# Shaping a nanobody against a plasmid stabilization protein

The target is a plasmid stabilization protein from Planctomycetota, or possibly one domain of it.

Target sequence: MTYTVVWKPAAEDELARMWTDAADRAAVTAAANDIDRLLGSSPHDQGESRSGAVRVMFLHPLGVFFHTEDEDRIVSVLRVWRVT

The site considered here is mostly helical, spanning exposed residues between Glu12 and Asp36, with strand residues Val5 to Trp7 alongside. The binder is a nanobody, a single antibody domain with three binding loops, CDR1 to CDR3.

Starting sequence: QVKLEESGGGLVQAGRSLRLSCAASEHTFSSFIMGWFRQAPGKERESVAVISSGGSYISYADSVKGRFTISRDNAKKTLYLQMNSLKPEDTAVYYCAAISRRGLEGTSWGQGTQVTVSS

Predicted complex (target, then binder):
Amino acid sequence: MTYTVVWKPAAEDELARMWTDAADRAAVTAAANDIDRLLGSSPHDQGESRSGAVRVMFLHPLGVFFHTEDEDRIVSVLRVWRVT
Amino acid sequence: QVKLEESGGGLVQAGRSLRLSCAASEHTFSSFIMGWFRQAPGKERESVAVISSGGSYISYADSVKGRFTISRDNAKKTLYLQMNSLKPEDTAVYYCAAISRRGLEGTSWGQGTQVTVSS
Repeated sequence: MTYTVVWKPAAEDELARMWTDAADRAAVTAAANDIDRLLGSSPHDQGESRSGAVRVMFLHPLGVFFHTEDEDRIVSVLRVWRVT
Repeated sequence: QVKLEESGGGLVQAGRSLRLSCAASEHTFSSFIMGWFRQAPGKERESVAVISSGGSYISYADSVKGRFTISRDNAKKTLYLQMNSLKPEDTAVYYCAAISRRGLEGTSWGQGTQVTVSS
């Protein structure tokens, strides 16, 4: 069963900023793609509960906040940041 | 991989302008973070400008701020770089790059377009 992964505008902007600045740009790109793929296939296997329906997931060098709408099969990536 | 095709390069005199274009073959263009990178002979590829999928975040290398403008037309699936007040140090191969958040692999690169600025 697959989900549609939507990256919200704030997350898009944060990813673009990190991609611009990264000495490890390839690692940022690979992590973003892997996060998108994992959330599209098995979002409930990812991360841990943070607050309400929001979950946090880490995949070096990135962290994301996301939530899943099972009824619509949508996963929303709300924020993304670099994990040091 | 999304296919990217750069155009608009060439030989120009210092102080003149060029406009680079990057056409994408993918209908999901509006979901890509896009950028222009350049590589001069014997140097590492460097970021020139980056634009988010919606266009709300834009960044430039310090060496091109105020001279270059990145823009995108999502309806035409095209990325642009307007390069004004060109200098000999702008001479490089310019690459269009895209990152997709919809499960596409890695960063996609175009073939590059040569820009040569003569003094």

Residues are numbered sequentially along each chain, not by an antibody scheme. All structures and binding effects are computational predictions, with no experimental measurement behind them. Each step swaps residues in the template, meaning the best design so far.

## 1. I99V and T107S

Both swaps shorten CDR3 side chains. The starting nanobody has no reliable placement on the target, so Ile99 and Thr107 have no assignable partners. The pair leaves the predicted hold on the target about as it was.

Val99 rests against target Trp19 and Thr29, while Ser107 only grazes them. These contacts bring no clear advantage, and the template stays.

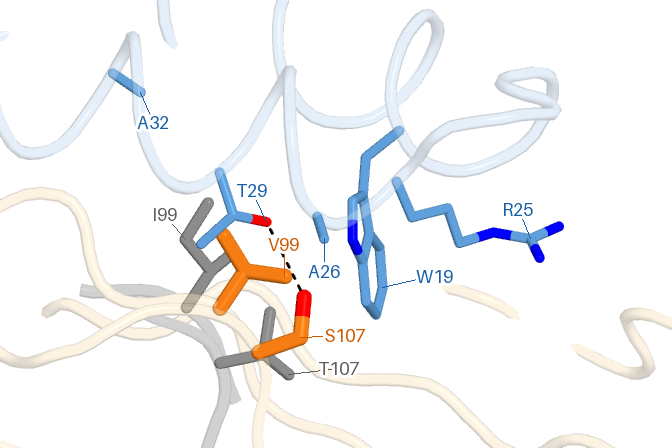
I99V and T107S near target Trp19, Arg25 and Thr29, with old side chains gray, new ones orange and target residues blue. Throughout, dashed lines are the polar contacts of just the one model drawn; the description keeps to bonds found in a majority of the models.

## 2. Y57K and G106T

Lysine replaces the aromatic Tyr57 in CDR2, and threonine replaces the flexible Gly106 in CDR3. Neither old residue has known contacts. With these swaps, the nanobody is predicted to bind worse.

Its placement remains uncertain, so no contact explains the decline. Both swaps are dropped.

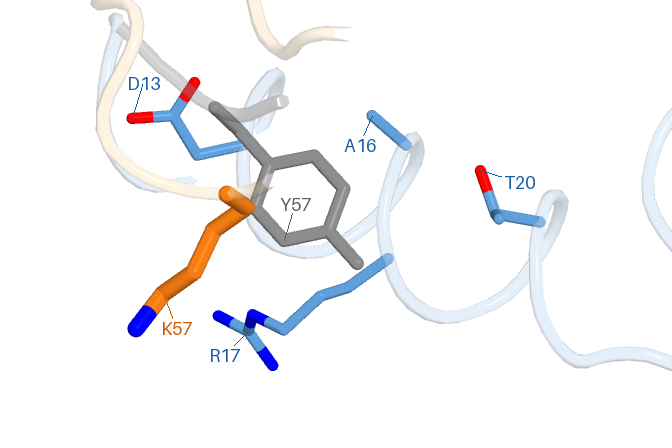
Y57K beside target Asp13, Ala16, Arg17 and Thr20.

## 3. V50F and I99S

Val50 in CDR2 becomes a bulky aromatic, and Ile99 in CDR3 becomes small and polar. Their original partners are undefined. Scoring the pair suggests poorer binding to the target.

No dependable arrangement emerges. Crowding at position 50 or lost hydrophobic surface at position 99 could be responsible, and neither swap is kept.

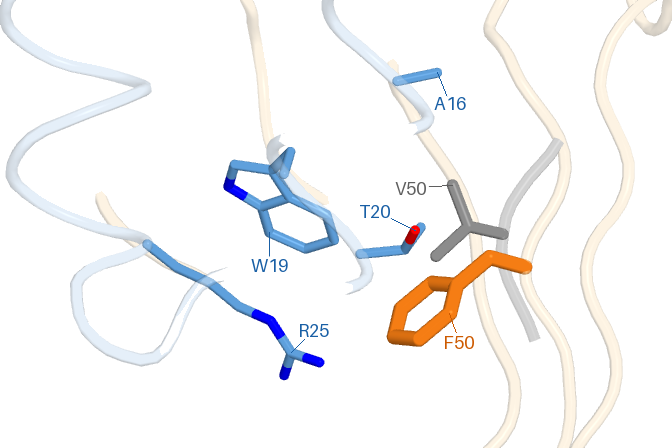
V50F with target Ala16, Trp19, Thr20 and Arg25.

## 4. S31G and E105Q

This step removes the side chain of Ser31 in CDR1 and the charge of Glu105 in CDR3, both without established contacts. The computed effect on binding is roughly neutral.

The nanobody still has no settled position, which leaves little to infer about either residue. The template is unchanged.

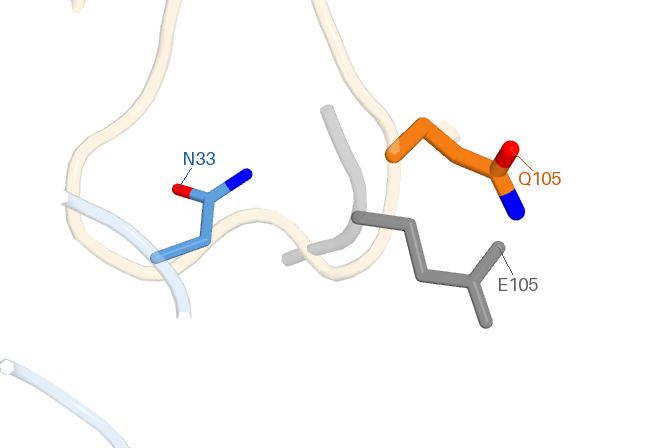
E105Q near target Asn33.

## 5. Y57E and R101K

Tyr57 in CDR2 becomes acidic, while Arg101 in CDR3 trades its guanidinium group for an amine. Neither has a defined partner in the template. The swaps are predicted to disfavor complex formation.

Lysine keeps the charge with fewer hydrogen-bonding options, but the modelled complex is too uncertain to supply a cause. Both swaps are discarded.

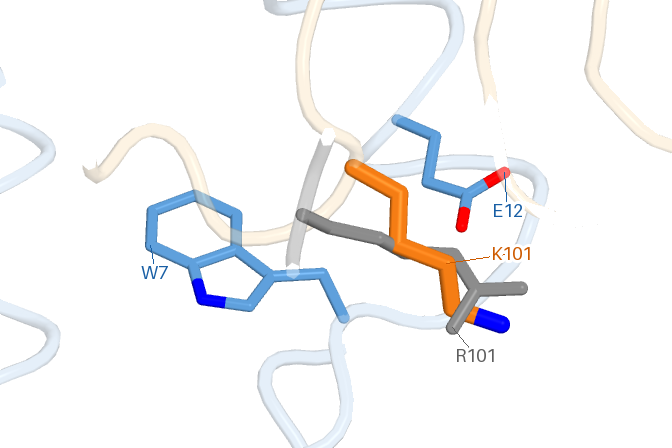
R101K near target Trp7 and Glu12, with the old binder laid onto the new pose.

## 6. S56P and S59V

Two CDR2 serines, their contacts unresolved, give way to proline and valine. The modelled hold on the target is looser than the template's.

Both hydroxyls are lost and proline restricts the backbone, although without a trustworthy placement neither effect can be tied to the result. The template stays.

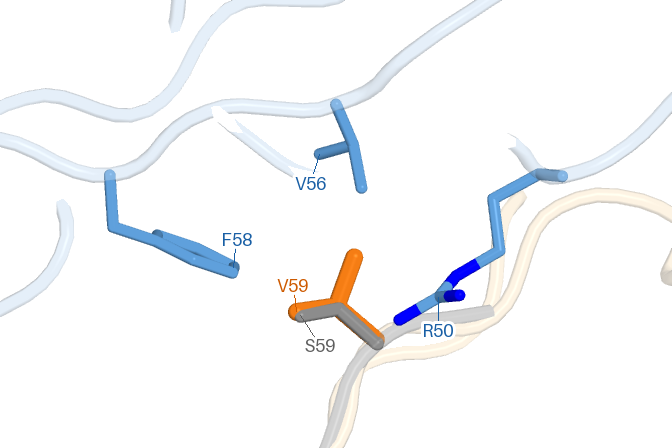
S59V near target Arg50, Val56 and Phe58, with the old binder superimposed on the new pose.

## 7. I99F

Ile99 in CDR3, which has no assignable contacts, becomes phenylalanine, exchanging a branched side chain for a larger, flat ring. The nanobody ends up binding far better in the prediction.

The complex now has a defined arrangement, with Phe99 nestled against target Leu15, Trp19, Thr29 and Ala32. These helical residues offer a largely nonpolar patch, which the ring probably fills more completely than isoleucine can. Because the swap comes alone, the gain belongs to it. I99F enters the template.

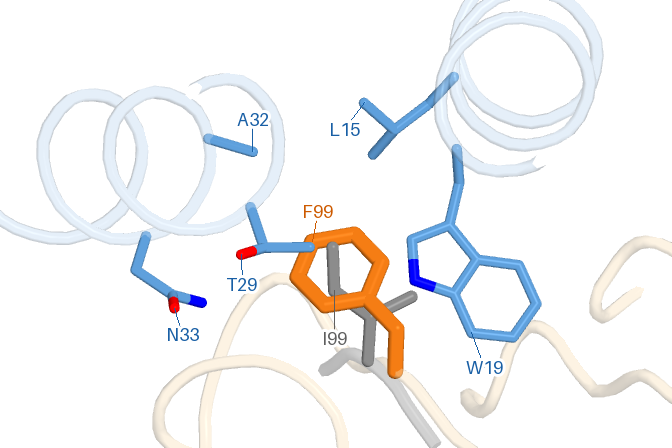
I99F among target Leu15, Trp19, Thr29, Ala32 and Asn33.

## 8. M34L and G103S

Met34 in CDR1 only brushes target Trp19, and Gly103 in CDR3 has no persistent partner. They become leucine and serine. Scoring suggests better binding to the target.

Leu34 remains marginal, but Ser103 makes a backbone hydrogen bond to target Asn33, while binder Ser100 loses its own. Binder Ser52 also gains packing against target Asp13, and binder Arg101 against target Ala32. Replacing glycine may steady the loop, although the two swaps cannot be separated. Both are carried forward.

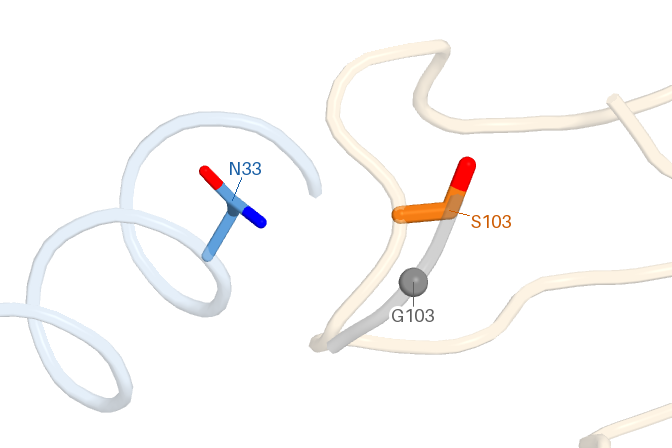
G103S beside target Asn33.

## 9. S52N and F99M

Ser52 in CDR2, which lies against target Asp13 and hydrogen-bonds to it, becomes asparagine. Phe99, seated on target Leu15, Trp19, Thr29 and Ala32, becomes methionine. The computed verdict is strongly unfavorable.

Asn52 keeps the hydrogen bond but loses the packing, and Met99 no longer reaches target Ala32. A new hydrogen bond from binder Thr107 to target Thr29 does not compensate. A flexible chain may fill the patch less well than a ring, and asparagine may fit less snugly than serine. Neither is kept.

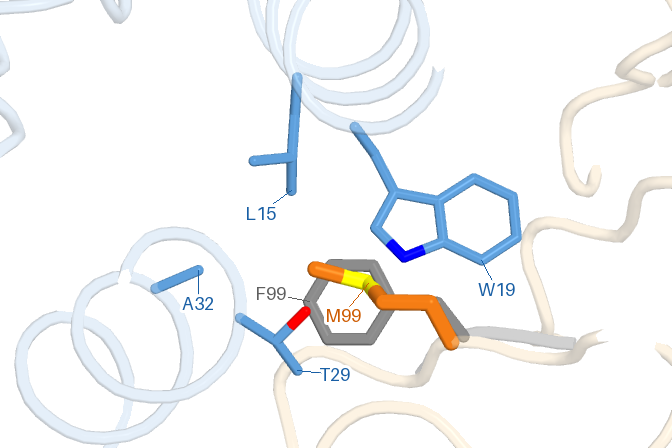
F99M with target Leu15, Trp19, Thr29 and Ala32.

## 10. S100F and L104P

In CDR3, Ser100 has no lasting target contact, and Leu104 merely skims target Asn33 and Arg37. Changing them to phenylalanine and proline is expected to favor complex formation.

Phe100 also lacks a steady partner, and Pro104 only grazes target Asn33. Binder Arg102 gains a backbone hydrogen bond to that asparagine, while binder Arg101 loses its packing on target Ala32. The new side chains explain little directly, so the benefit may come from loop shape, which proline can constrain. Both swaps join the template.

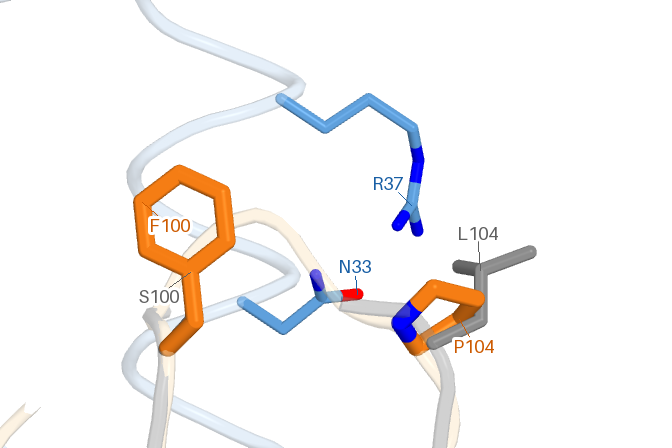
L104P and S100F near target Asn33 and Arg37.

## 11. Y57N and F99A

Tyr57 in CDR2 lies across target Asp13, Ala16 and Arg17, while Phe99 covers the patch around target Leu15 and Trp19. Swapping them for asparagine and alanine leaves the predicted hold far looser.

The nanobody no longer adopts a reliable position. Removing both rings probably strips away much of the buried surface, though the cost of each is unknown. The template keeps both aromatics.

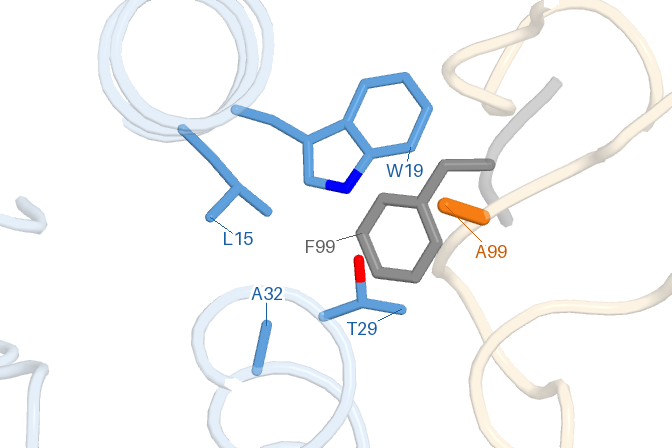
F99A facing target Leu15, Trp19, Thr29 and Ala32.

## 12. A97N

Ala97, at the base of CDR3, sets its methyl group against target Trp19. With the larger, polar asparagine there, the nanobody is predicted to bind far worse.

Asn97 still touches the tryptophan, but binder Thr107 loses its hydrogen bond to that residue, and binder Phe99 loses contact with target Ala32. Added packing of binder Arg102 on target Asp36 does not make up for this. The amide seems to disturb a close fit around the indole ring, so alanine stays.

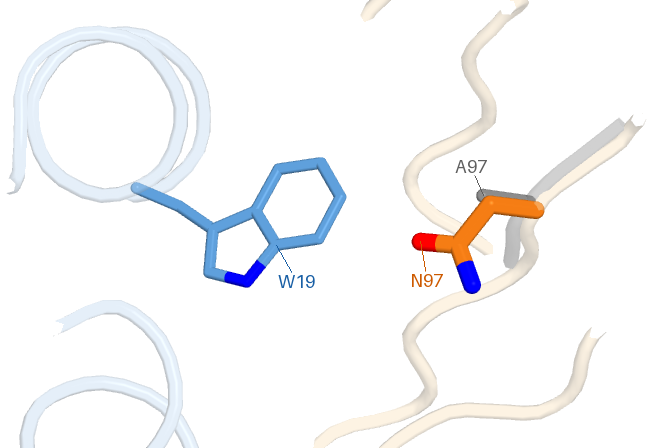
A97N beside target Trp19.

## 13. Y57L and F99P

Leucine replaces Tyr57, which rests on target Asp13, Ala16 and Arg17, and proline replaces Phe99 on its nonpolar patch. Scoring suggests much poorer binding.

Again the complex has no dependable arrangement. Both replacements are nonpolar, so that property alone appears insufficient for this pair of positions. Proline may also distort CDR3. The swaps are dropped.

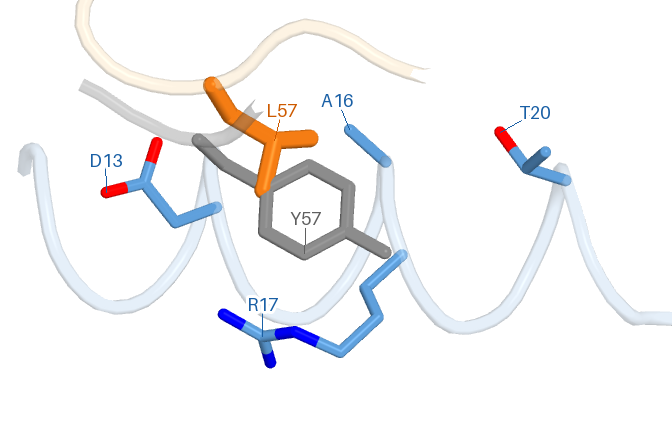
Y57L near target Asp13, Ala16, Arg17 and Thr20.

## 14. G55S and T107E

Gly55 in CDR2 has no consistent target contact, whereas Thr107 in CDR3 both leans on target Trp19 and hydrogen-bonds to it. They become serine and glutamate. The predicted effect on binding is unfavorable.

Ser55 finds no partner. Glu107 keeps both interactions with the tryptophan and adds packing on target Arg25, so the contacts do not explain the decline. Partly burying a charge, or losing glycine's backbone freedom, might be the cost. The template stays.

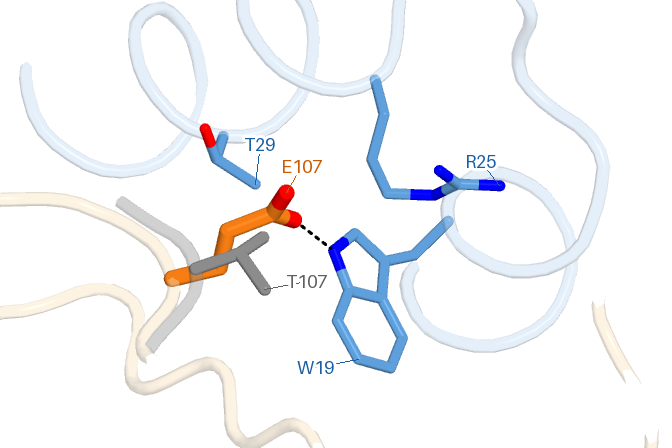
T107E with target Trp19, Arg25 and Thr29.

## 15. S59K and T107I

Ser59 in CDR2, in slight contact with target Thr20, becomes lysine. Thr107, hydrogen-bonded to target Trp19, becomes isoleucine. The pair is expected to strongly disfavor complex formation.

Lys59 settles against target Thr20, and Ile107 against target Trp19, Arg25 and Thr29. However, the hydrogen bond to the tryptophan disappears, as does the backbone bond between binder Arg102 and target Asn33. Extra packing apparently cannot replace these polar links, though either swap could be at fault. Neither is carried forward.

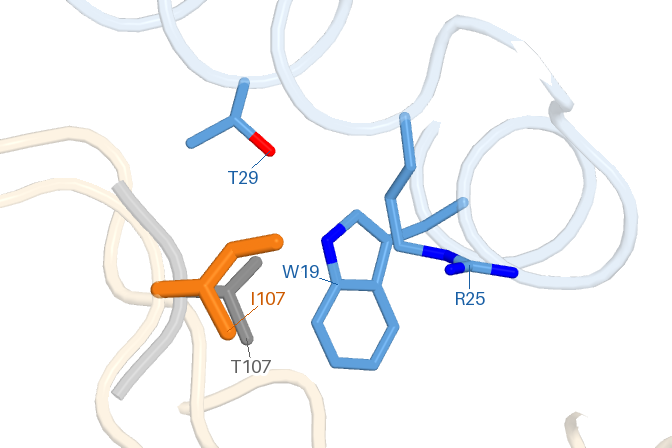
T107I with target Trp19, Arg25 and Thr29.

## 16. I33W

Ile33 in CDR1 fits against target Leu15, Ala16 and Trp19. Swapping it for tryptophan leaves the modelled hold far looser than the template's.

The nanobody loses its defined placement, probably because the indole is too large for a space that isoleucine already fills. Ile33 is retained.

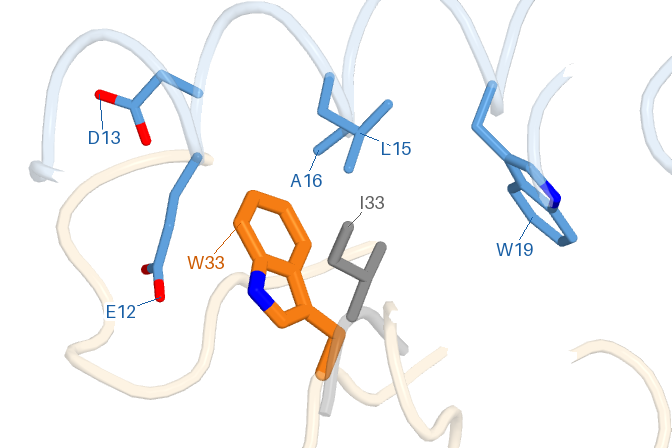
I33W among target Glu12, Asp13, Leu15, Ala16 and Trp19.

## The resulting design

The best design is the template from step 10, carrying M34L, I99F, S100F, G103S and L104P. It is predicted to bind far better than the start, and its interface is modelled with confidence.

Final sequence: QVKLEESGGGLVQAGRSLRLSCAASEHTFSSFILGWFRQAPGKERESVAVISSGGSYISYADSVKGRFTISRDNAKKTLYLQMNSLKPEDTAVYYCAAFFRRSPEGTSWGQGTQVTVSS

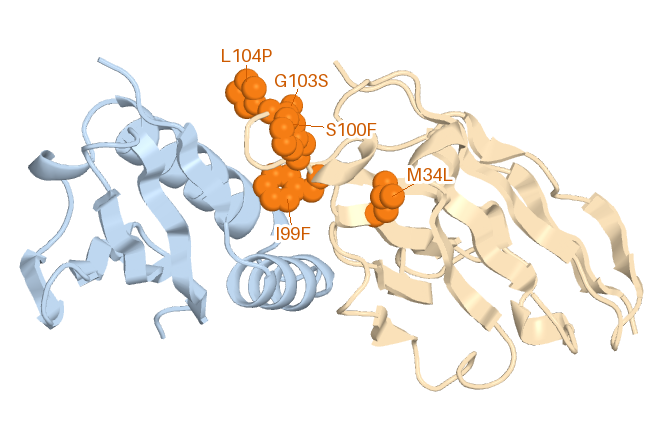
The whole final complex, with the target pale blue, the binder pale orange and side chains that differ from the start as orange spheres.

## What this target wants from a binder

The predictions favor a closely fitted, mostly nonpolar enclosure around target Trp19. Phenylalanine at binder position 99 has the clearest support, reaching target Leu15, Thr29 and Ala32 as well. Around it, the binder does best with a medium aliphatic residue at 33, a small one at 97 and hydrogen-bonding threonine at 107. Binder Val50 and framework Phe37 complete the enclosure.

Polar contacts border this core. In CDR2, the small hydroxyl residues Ser52 and Ser56 hydrogen-bond to target Asp13, and Ser53 to target Glu12, while the Tyr57 ring covers the adjoining helix surface. In CDR3, Arg101 rests on target Trp7 and forms salt bridges with target Glu12 and Asp36. Binder Arg102 also pairs with target Asp36 and bonds to the backbone of target Val5. Binder residues 101 to 103 make backbone hydrogen bonds to target Asn33, so loop shape probably matters too. These polar roles rest mainly on the modelled structure, since no swap tests them singly.

The predictions argue most directly against tryptophan at binder position 33 and asparagine at 97. Paired swaps also caution against removing the rings at 57 and 99, or placing glutamate or isoleucine at 107. Additional contact is not enough in itself: the favored designs preserve both the fit around target Trp19 and the hydrogen bonds beside it.